# Designing a minibinder against ClpS

The target was ClpS from Phycisphaerae, an adaptor that delivers substrates to the ATP-dependent Clp protease. The site lay mainly across two helices and the loop leading into the first of them.

Target sequence: MSQATQTAPETATETVVAPKPMRAGPMGPWAVIVHNDNINTFDFVIRCLREIARLEMNMAVTKTNEIHHEGASQVTHTHREHAELICERLQGRGLTVTVEPA

Starting binder, a 75-residue miniprotein: SKEIKKLIKKILKLMKKAIELFDDSSKRDKSRKKILKELEEVVKQLPDSEDVKELKKQAQIYIDLMKSDDKYKRL

The predicted pose of the binder on its target:
Amino acid sequence: MSQATQTAPETATETVVAPKPMRAGPMGPWAVIVHNDNINTFDFVIRCLREIARLEMNMAVTKTNEIHHEGASQVTHTHREHAELICERLQGRGLTVTVEPA
Amino acid sequence: SKEIKKLIKKILKLMKKAIELFDDSSKRDKSRKKILKELEEVVKQLPDSEDVKELKKQAQIYIDLMKSDDKYKRL
């Protein structure tokens, strides 16, 4: 079992690769994080979030403002493969995007 | 309450129109200004009560969206 690999939350013990930070498995929730870039317009980012992350308008606007004011926003979360796909599509539109365990 | 229900129906309709204008790449500035003005007016007429607090918050998001500088404002 890879459990152990680890388990514990933060660091612990099972060292493997270091194991340990926090880990989500491939089926756990993964966050798609969009970062501020000072290049793309609000309008463009809102459209990308609605088309690719499938957000409703009010949430797309809210997340876009959050990116602007806080420097980044978790725009959605889902299982790993889907989060990676959303990330790739948003990156393809020129946005700065990362994926990490939620 | 009957008057408030009428305002709620109007603001939901205006928010739907705002989304349609946003999605239409051939937007007319006159139509956007009209929707913005109507949204602002309905928000002013709604009471400051818990029943409509979240709706007014959502409508303000659309008011901010309809202002013209969002097309040029950078992230």

Nothing was tested at the bench, so all structures and changes in binding here are predictions.

In the starting model, Ile19 and Phe22 of the binder's helix 1 met the target's Met57, with Phe22 also reaching Asp43, Ile46 and Arg47. From helix 3, Ile61, Tyr62 and Leu65 covered the target's Met57, Asn58 and Val61. The binder ended in Leu75, which packed against the target's Asn36, Asp37, Val45 and Ile67 while its backbone hydrogen-bonded to Asn36, Asn40 and His68.

## The C-terminal tail and the helices

The first mutant carried leucine in place of Ile61 and glutamate in place of Leu75. Its complex with the target was predicted to be far weaker than that of the starting design. No reliable binding arrangement emerged. Glutamate would bring a negative charge beside the target's Asp37 and the nonpolar Val45 and Ile67, a plausible penalty, though the two mutations could not be separated.

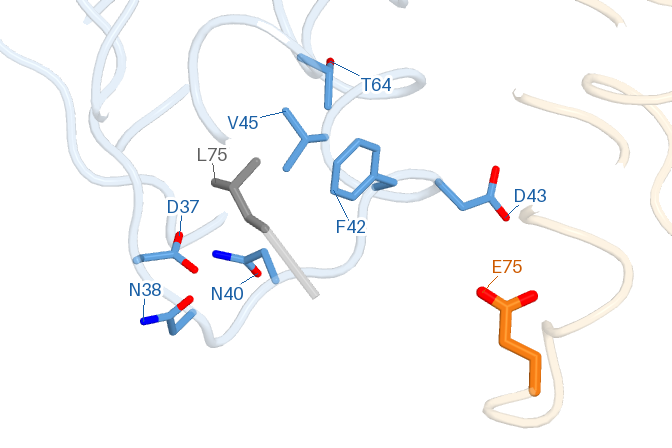
Glutamate in place of Leu75, overlaid on the earlier pose near target Asp37, Asn40 and Val45, with the old side chain gray, the new one orange and target residues blue. Each close-up shows one of several predicted models, with close polar atoms joined by dashes; the discussion ignores those that don't recur across predictions.

Leucine in place of Tyr72, serine in place of Arg74 and tyrosine in place of Leu75 produced much looser predicted binding than the starting design. The mutant could not be placed with confidence. Tyr72 had only grazed the target's Thr41, and Arg74 had rested on its Asn38. A tyrosine ring may have been too large for the space Leu75 filled, but any of the three mutations could have contributed.

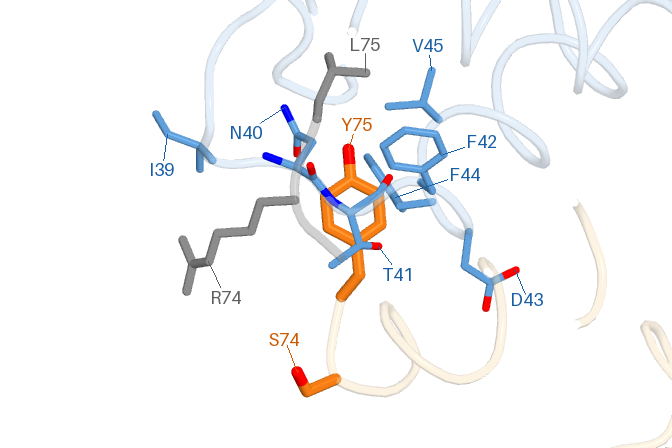
Tyrosine in place of Leu75 and serine in place of Arg74, overlaid on the earlier pose near target Asn40, Phe42 and Val45.

Our model estimated that methionine in place of Asp23 boosted binding. The aspartate had formed a salt bridge with the target's Arg50. Methionine instead packed against the target's Asp43, Ile46 and Arg47 and made a backbone hydrogen bond to Arg47, largely taking over from the binder's Phe22, which now reached the target's Phe42. Elsewhere, the binder's Ile19 gained the target's Val61, and Ile61 gained Asn65. Covering this patch with a flexible nonpolar chain was apparently worth more than the salt bridge. This became the best design so far.

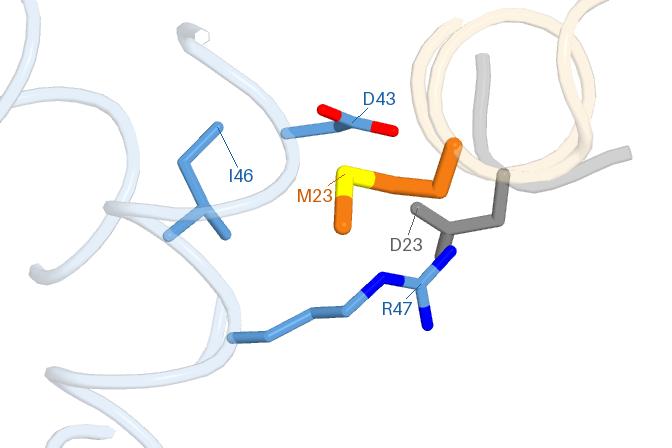
Methionine in place of Asp23 beside target Asp43, Ile46 and Arg47, with the old binder overlaid on the new pose.

All told, the mutant with threonine in place of Tyr62 and arginine in place of Leu75 was expected to bind much more weakly than the best design so far. Its position on the target was uncertain. Tyr62 had hydrogen-bonded to the target's Asn58 and packed on Val61, a span probably beyond threonine, while arginine put a long, charged chain where leucine had met nonpolar residues.

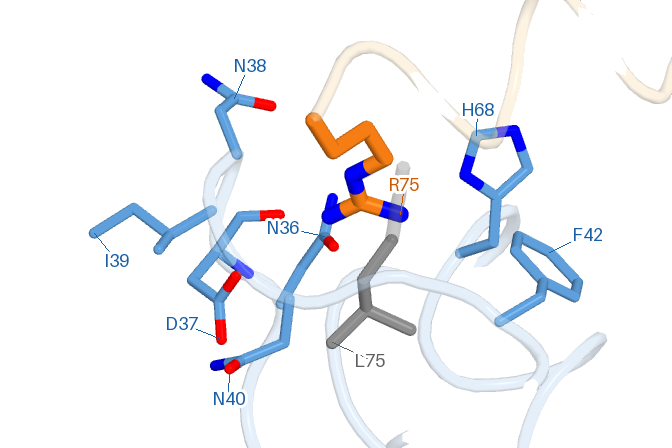
Arginine in place of Leu75, overlaid on the earlier pose near target Asn36, Asp37 and His68.

When tyrosine in place of Ile19 and phenylalanine in place of Lys73 were applied, computed binding went down sharply. No trustworthy pose remained. Ile19 had sat against the target's Met57 and Val61, and Lys73 had lain on Phe42, pairing backbone to backbone with it. Either new ring might have crowded these contacts.

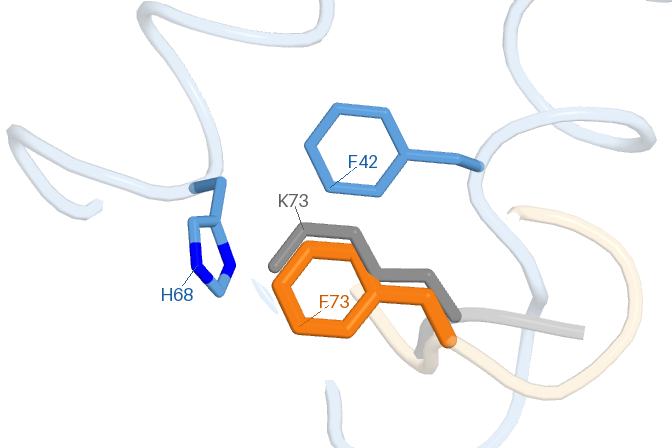
Phenylalanine in place of Lys73, with target Phe42 and His68.

With tyrosine in place of Ile61 and glutamine in place of Leu75, the predicted affinity fell steeply. Again the binder found no convincing placement. Tyrosine may have been too bulky where Ile61 met the target's Asn65, and glutamine, although uncharged, was a polar partner for its Val45 and Ile67.

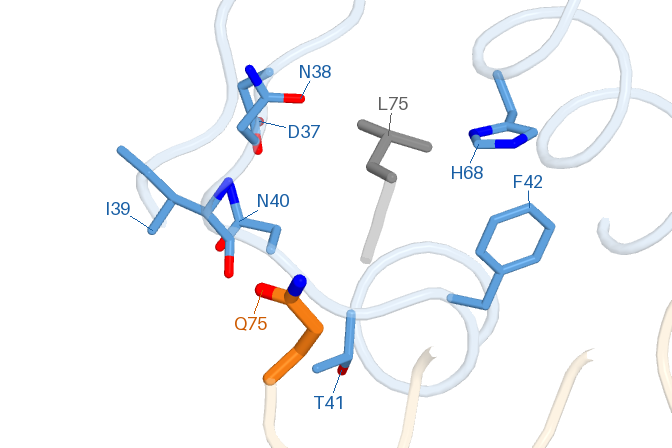
Glutamine in place of Leu75, overlaid on the earlier pose near target Asp37, Asn40 and His68.

## The loop after helix 3

The next mutant combined serine in place of Lys13, leucine in place of Ser68 and leucine in place of Arg74. Its modelled complex was tighter than that of the best design so far. Position 13 stayed clear of the target. Leu68 packed on the target's Phe42, where serine had made no steady contact. Arg74 had hydrogen-bonded to the backbone of the target's Ile39 and packed on Thr41, whereas Leu74 only brushed that loop, and Leu75 lost its backbone hydrogen bond to the target's His68. Extra nonpolar cover on Phe42 was the likeliest benefit, though it was not isolated. All three mutations were carried forward.

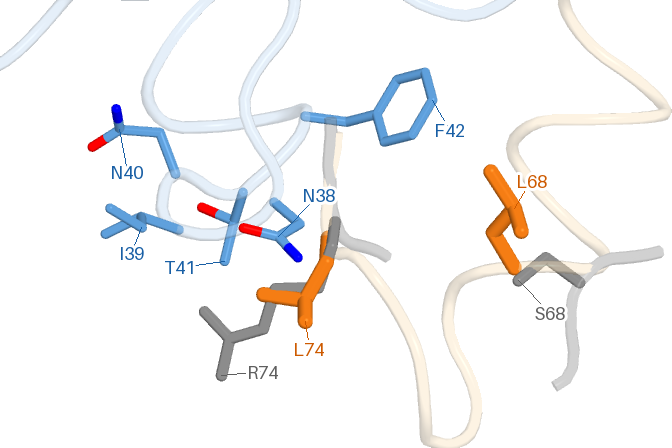
Leucine in place of both Arg74 and Ser68, with target Ile39, Thr41 and Phe42.

Asparagine in place of each of Leu68, Lys73 and Leu75 produced far looser computed binding than the best design so far. None of the asparagines held a steady contact. Leu68 had covered the target's Phe42, Lys73 its Thr41, and Leu75 its Asn36, Val45 and Ile67. Exchanging two leucines for short polar groups probably removed much of the loop's nonpolar grip.

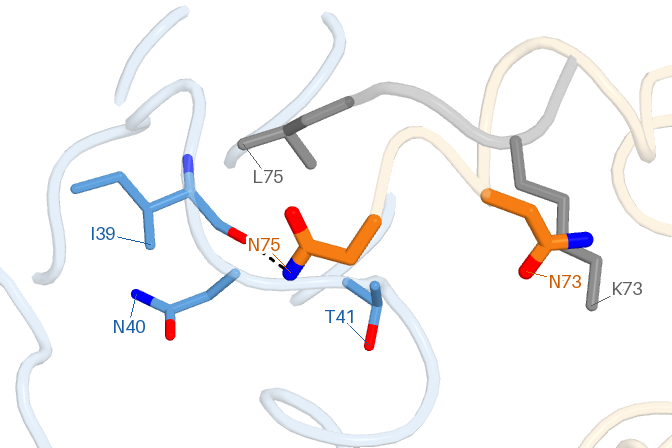
Asparagine in place of both Leu75 and Lys73 near target Ile39, Asn40 and Thr41, with the old binder overlaid on the new pose.

## Helix 3

Our model estimated that lysine in place of Ile61 greatly diminished binding. This single mutation left no dependable pose. Isoleucine had packed on the target's Asn65, and the result suggested that a long, charged chain fitted poorly there. It also raised the possibility that position 61 had contributed to the earlier losses with leucine and tyrosine.

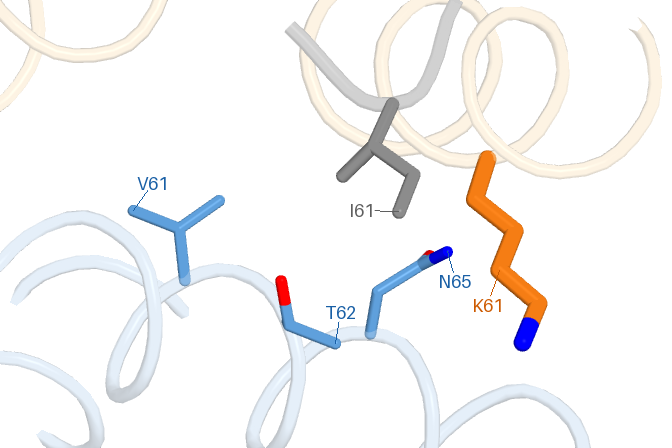
Lysine in place of Ile61, with target Val61, Thr62 and Asn65.

All told, the mutant pairing lysine in place of Ile61 with asparagine in place of Leu75 was predicted to bind far more weakly. It too lacked a credible pose. Because the lysine alone had done as much, this said little about position 75.

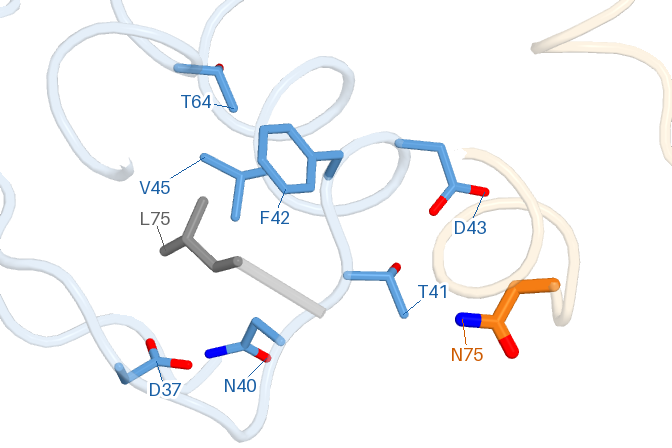
Asparagine in place of Leu75, overlaid on the earlier pose near target Asp37, Asn40 and Val45.

When isoleucine in place of Tyr62 was applied, modelled binding went down by a wide margin. The hydrogen bond to the target's Asn58 disappeared, and isoleucine scarcely reached Val61. The binder's Phe22 also left the target's Asp43, and Leu68 left Phe42, although Leu75 recovered its bond to His68. Like threonine, isoleucine is short and branched, so tyrosine's reach seemed to matter.

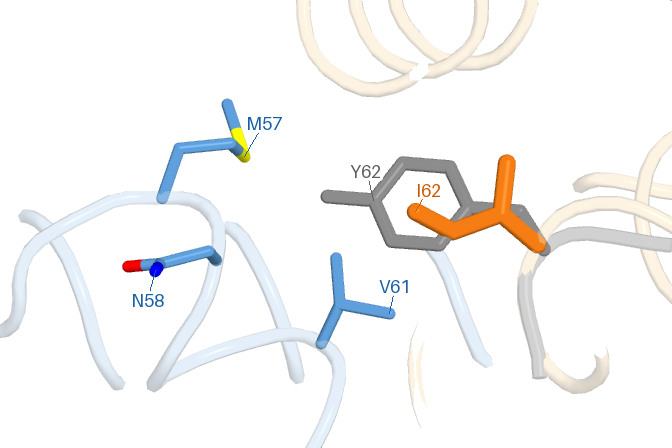
Isoleucine in place of Tyr62, with target Met57, Asn58 and Val61.

With isoleucine in place of Leu65, the expected affinity fell heavily. Leucine had packed on the target's Phe42, and the mutant had no well-defined position. The two residues are isomers, which pointed to shape: branching next to the backbone may have spoiled the packing or strained the helix.

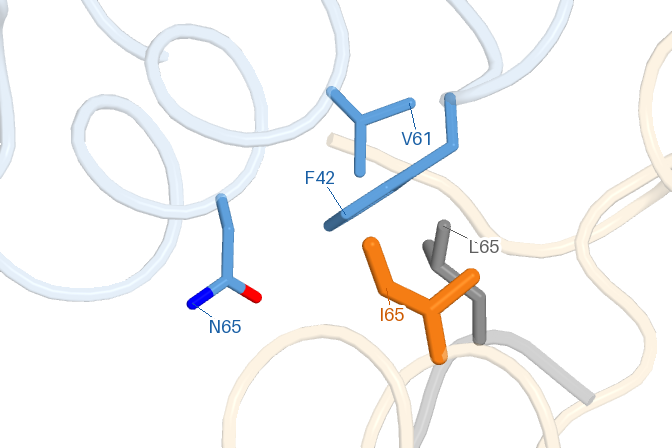
Isoleucine in place of Leu65, with target Phe42, Val61 and Asn65.

The mutant with glutamate in place of Asp64 and asparagine in place of Lys73 was predicted to form a tighter complex than the best design so far. Aspartate had made no steady contact, but glutamate, one carbon longer, packed on and hydrogen-bonded to the target's His69. Asn73 kept the contact with the target's Thr41 and restored the backbone pairing with Phe42. The binder's Ile61 also reached the target's Thr62, and Leu75 regained its bond to His68. Both mutations were kept, with the credit unresolved. Asn73 was evidently tolerable, which implicated the lost leucines in the earlier triple-asparagine result.

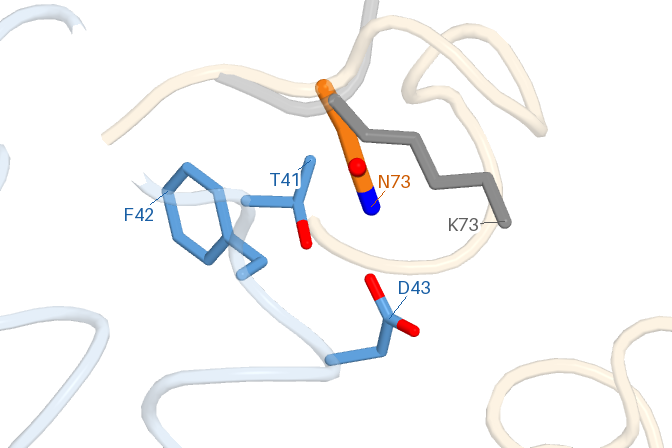
Asparagine in place of Lys73, with target Thr41, Phe42 and Asp43.

## The periphery and the tail

Threonine in place of Ile4 and lysine in place of Arg32 produced predicted binding about equivalent to that of the best design so far. Neither position steadily touched the target before or after. A hydrogen bond from the binder's Gln58 to the target's Asn58 vanished at no evident cost. The mutations were not kept.

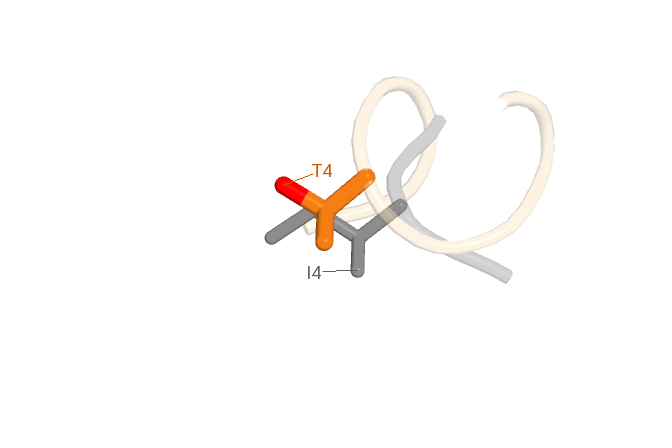
Threonine in place of Ile4, with no target residue close enough to draw.

Our model estimated that glutamate in place of Lys71 did not appreciably change binding. Neither side chain engaged the target, which probably explained the indifference to charge reversal, although Met23 lost its backbone hydrogen bond to the target's Arg47. Lysine was retained.

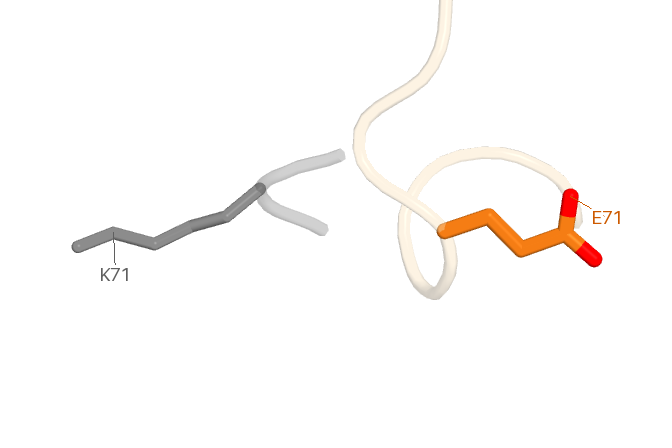
Glutamate in place of Lys71, with the old binder overlaid on the new pose and no target residue nearby.

All told, the mutant with serine in place of Asp69 and asparagine in place of Leu75 was computed to bind much more weakly. Position 69 made no steady contact in either form. Asn75 kept none of leucine's packing or backbone hydrogen bonds, and Asn73 lost its pairing with the target's Phe42. This was the clearest sign that Leu75 anchored the tail, though an indirect effect of the serine remained possible.

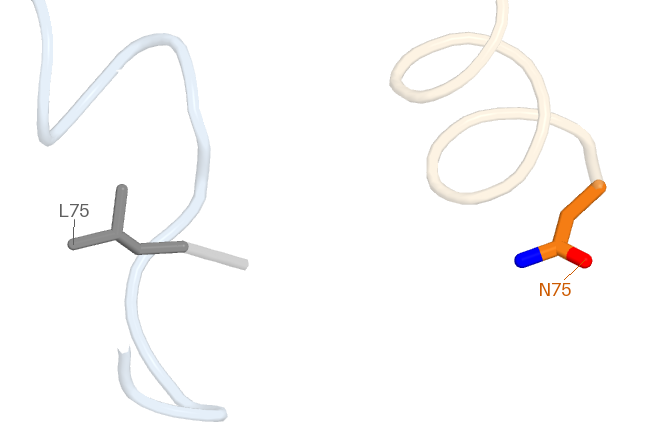
Asparagine in place of Leu75, with the old binder overlaid on the new pose and no target residue in range.

When isoleucine in place of Leu74 was applied, predicted binding went down. Isoleucine packed on the target's Asn38 and Ile39, which leucine had only skimmed. However, the binder's Leu75 lost the target's Asp37, Glu64 stopped packing on His69, and Gln58 lost its bond to Asn58. The local gain may have come at the expense of the overall fit, and leucine stayed.

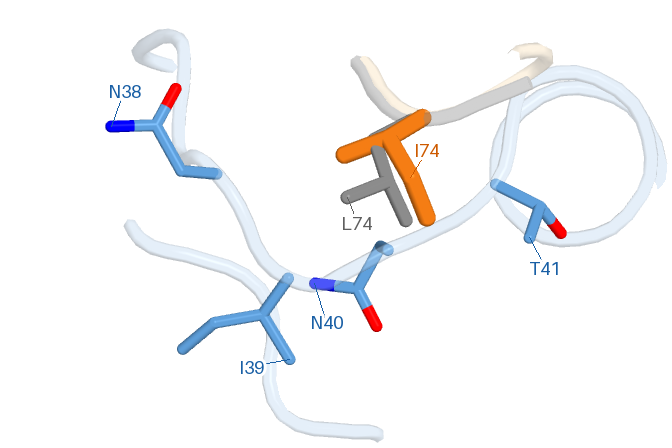
Isoleucine in place of Leu74, with target Asn38, Ile39, Asn40 and Thr41.

## The assembled interface

The best design overall carried Ser13, Met23, Glu64, Leu68, Asn73 and Leu74. It was predicted to bind far better than the starting design, with a confidently modelled interface.

Final sequence: SKEIKKLIKKILSLMKKAIELFMDSSKRDKSRKKILKELEEVVKQLPDSEDVKELKKQAQIYIELMKLDDKYNLL

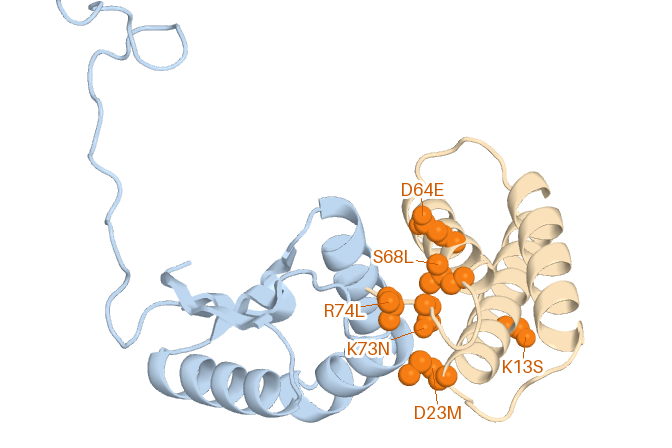
The final complex, with the target pale blue, the binder pale orange and side chains that differ from the start as orange spheres.

## What ClpS wants from a binder

The predictions favored a C-terminal leucine at binder position 75, against the target's Val45 and Ile67, with the tail's backbone bonded to Asn40, Phe42 and His68. Every mutant with a charged, polar or aromatic replacement there fared far worse, though always alongside other mutations.

They also favored nonpolar cover around the target's Phe42, supplied by the binder's Phe22, Leu65 and Leu68, and a methionine at position 23 over the target's Ile46 and Arg47. The binder's Ile19 covered the target's Met57 and Val61. Helix 3 did best with isoleucine at 61, a tyrosine at 62 reaching the target's Asn58, and a glutamate at 64 reaching its His69, the last introduced together with Asn73.

The clearest single changes to avoid were lysine at binder position 61 and isoleucine at 62, 65 or, less severely, 74. Positions 4, 32 and 71 lay away from the target and accepted the mutations tried with little predicted effect.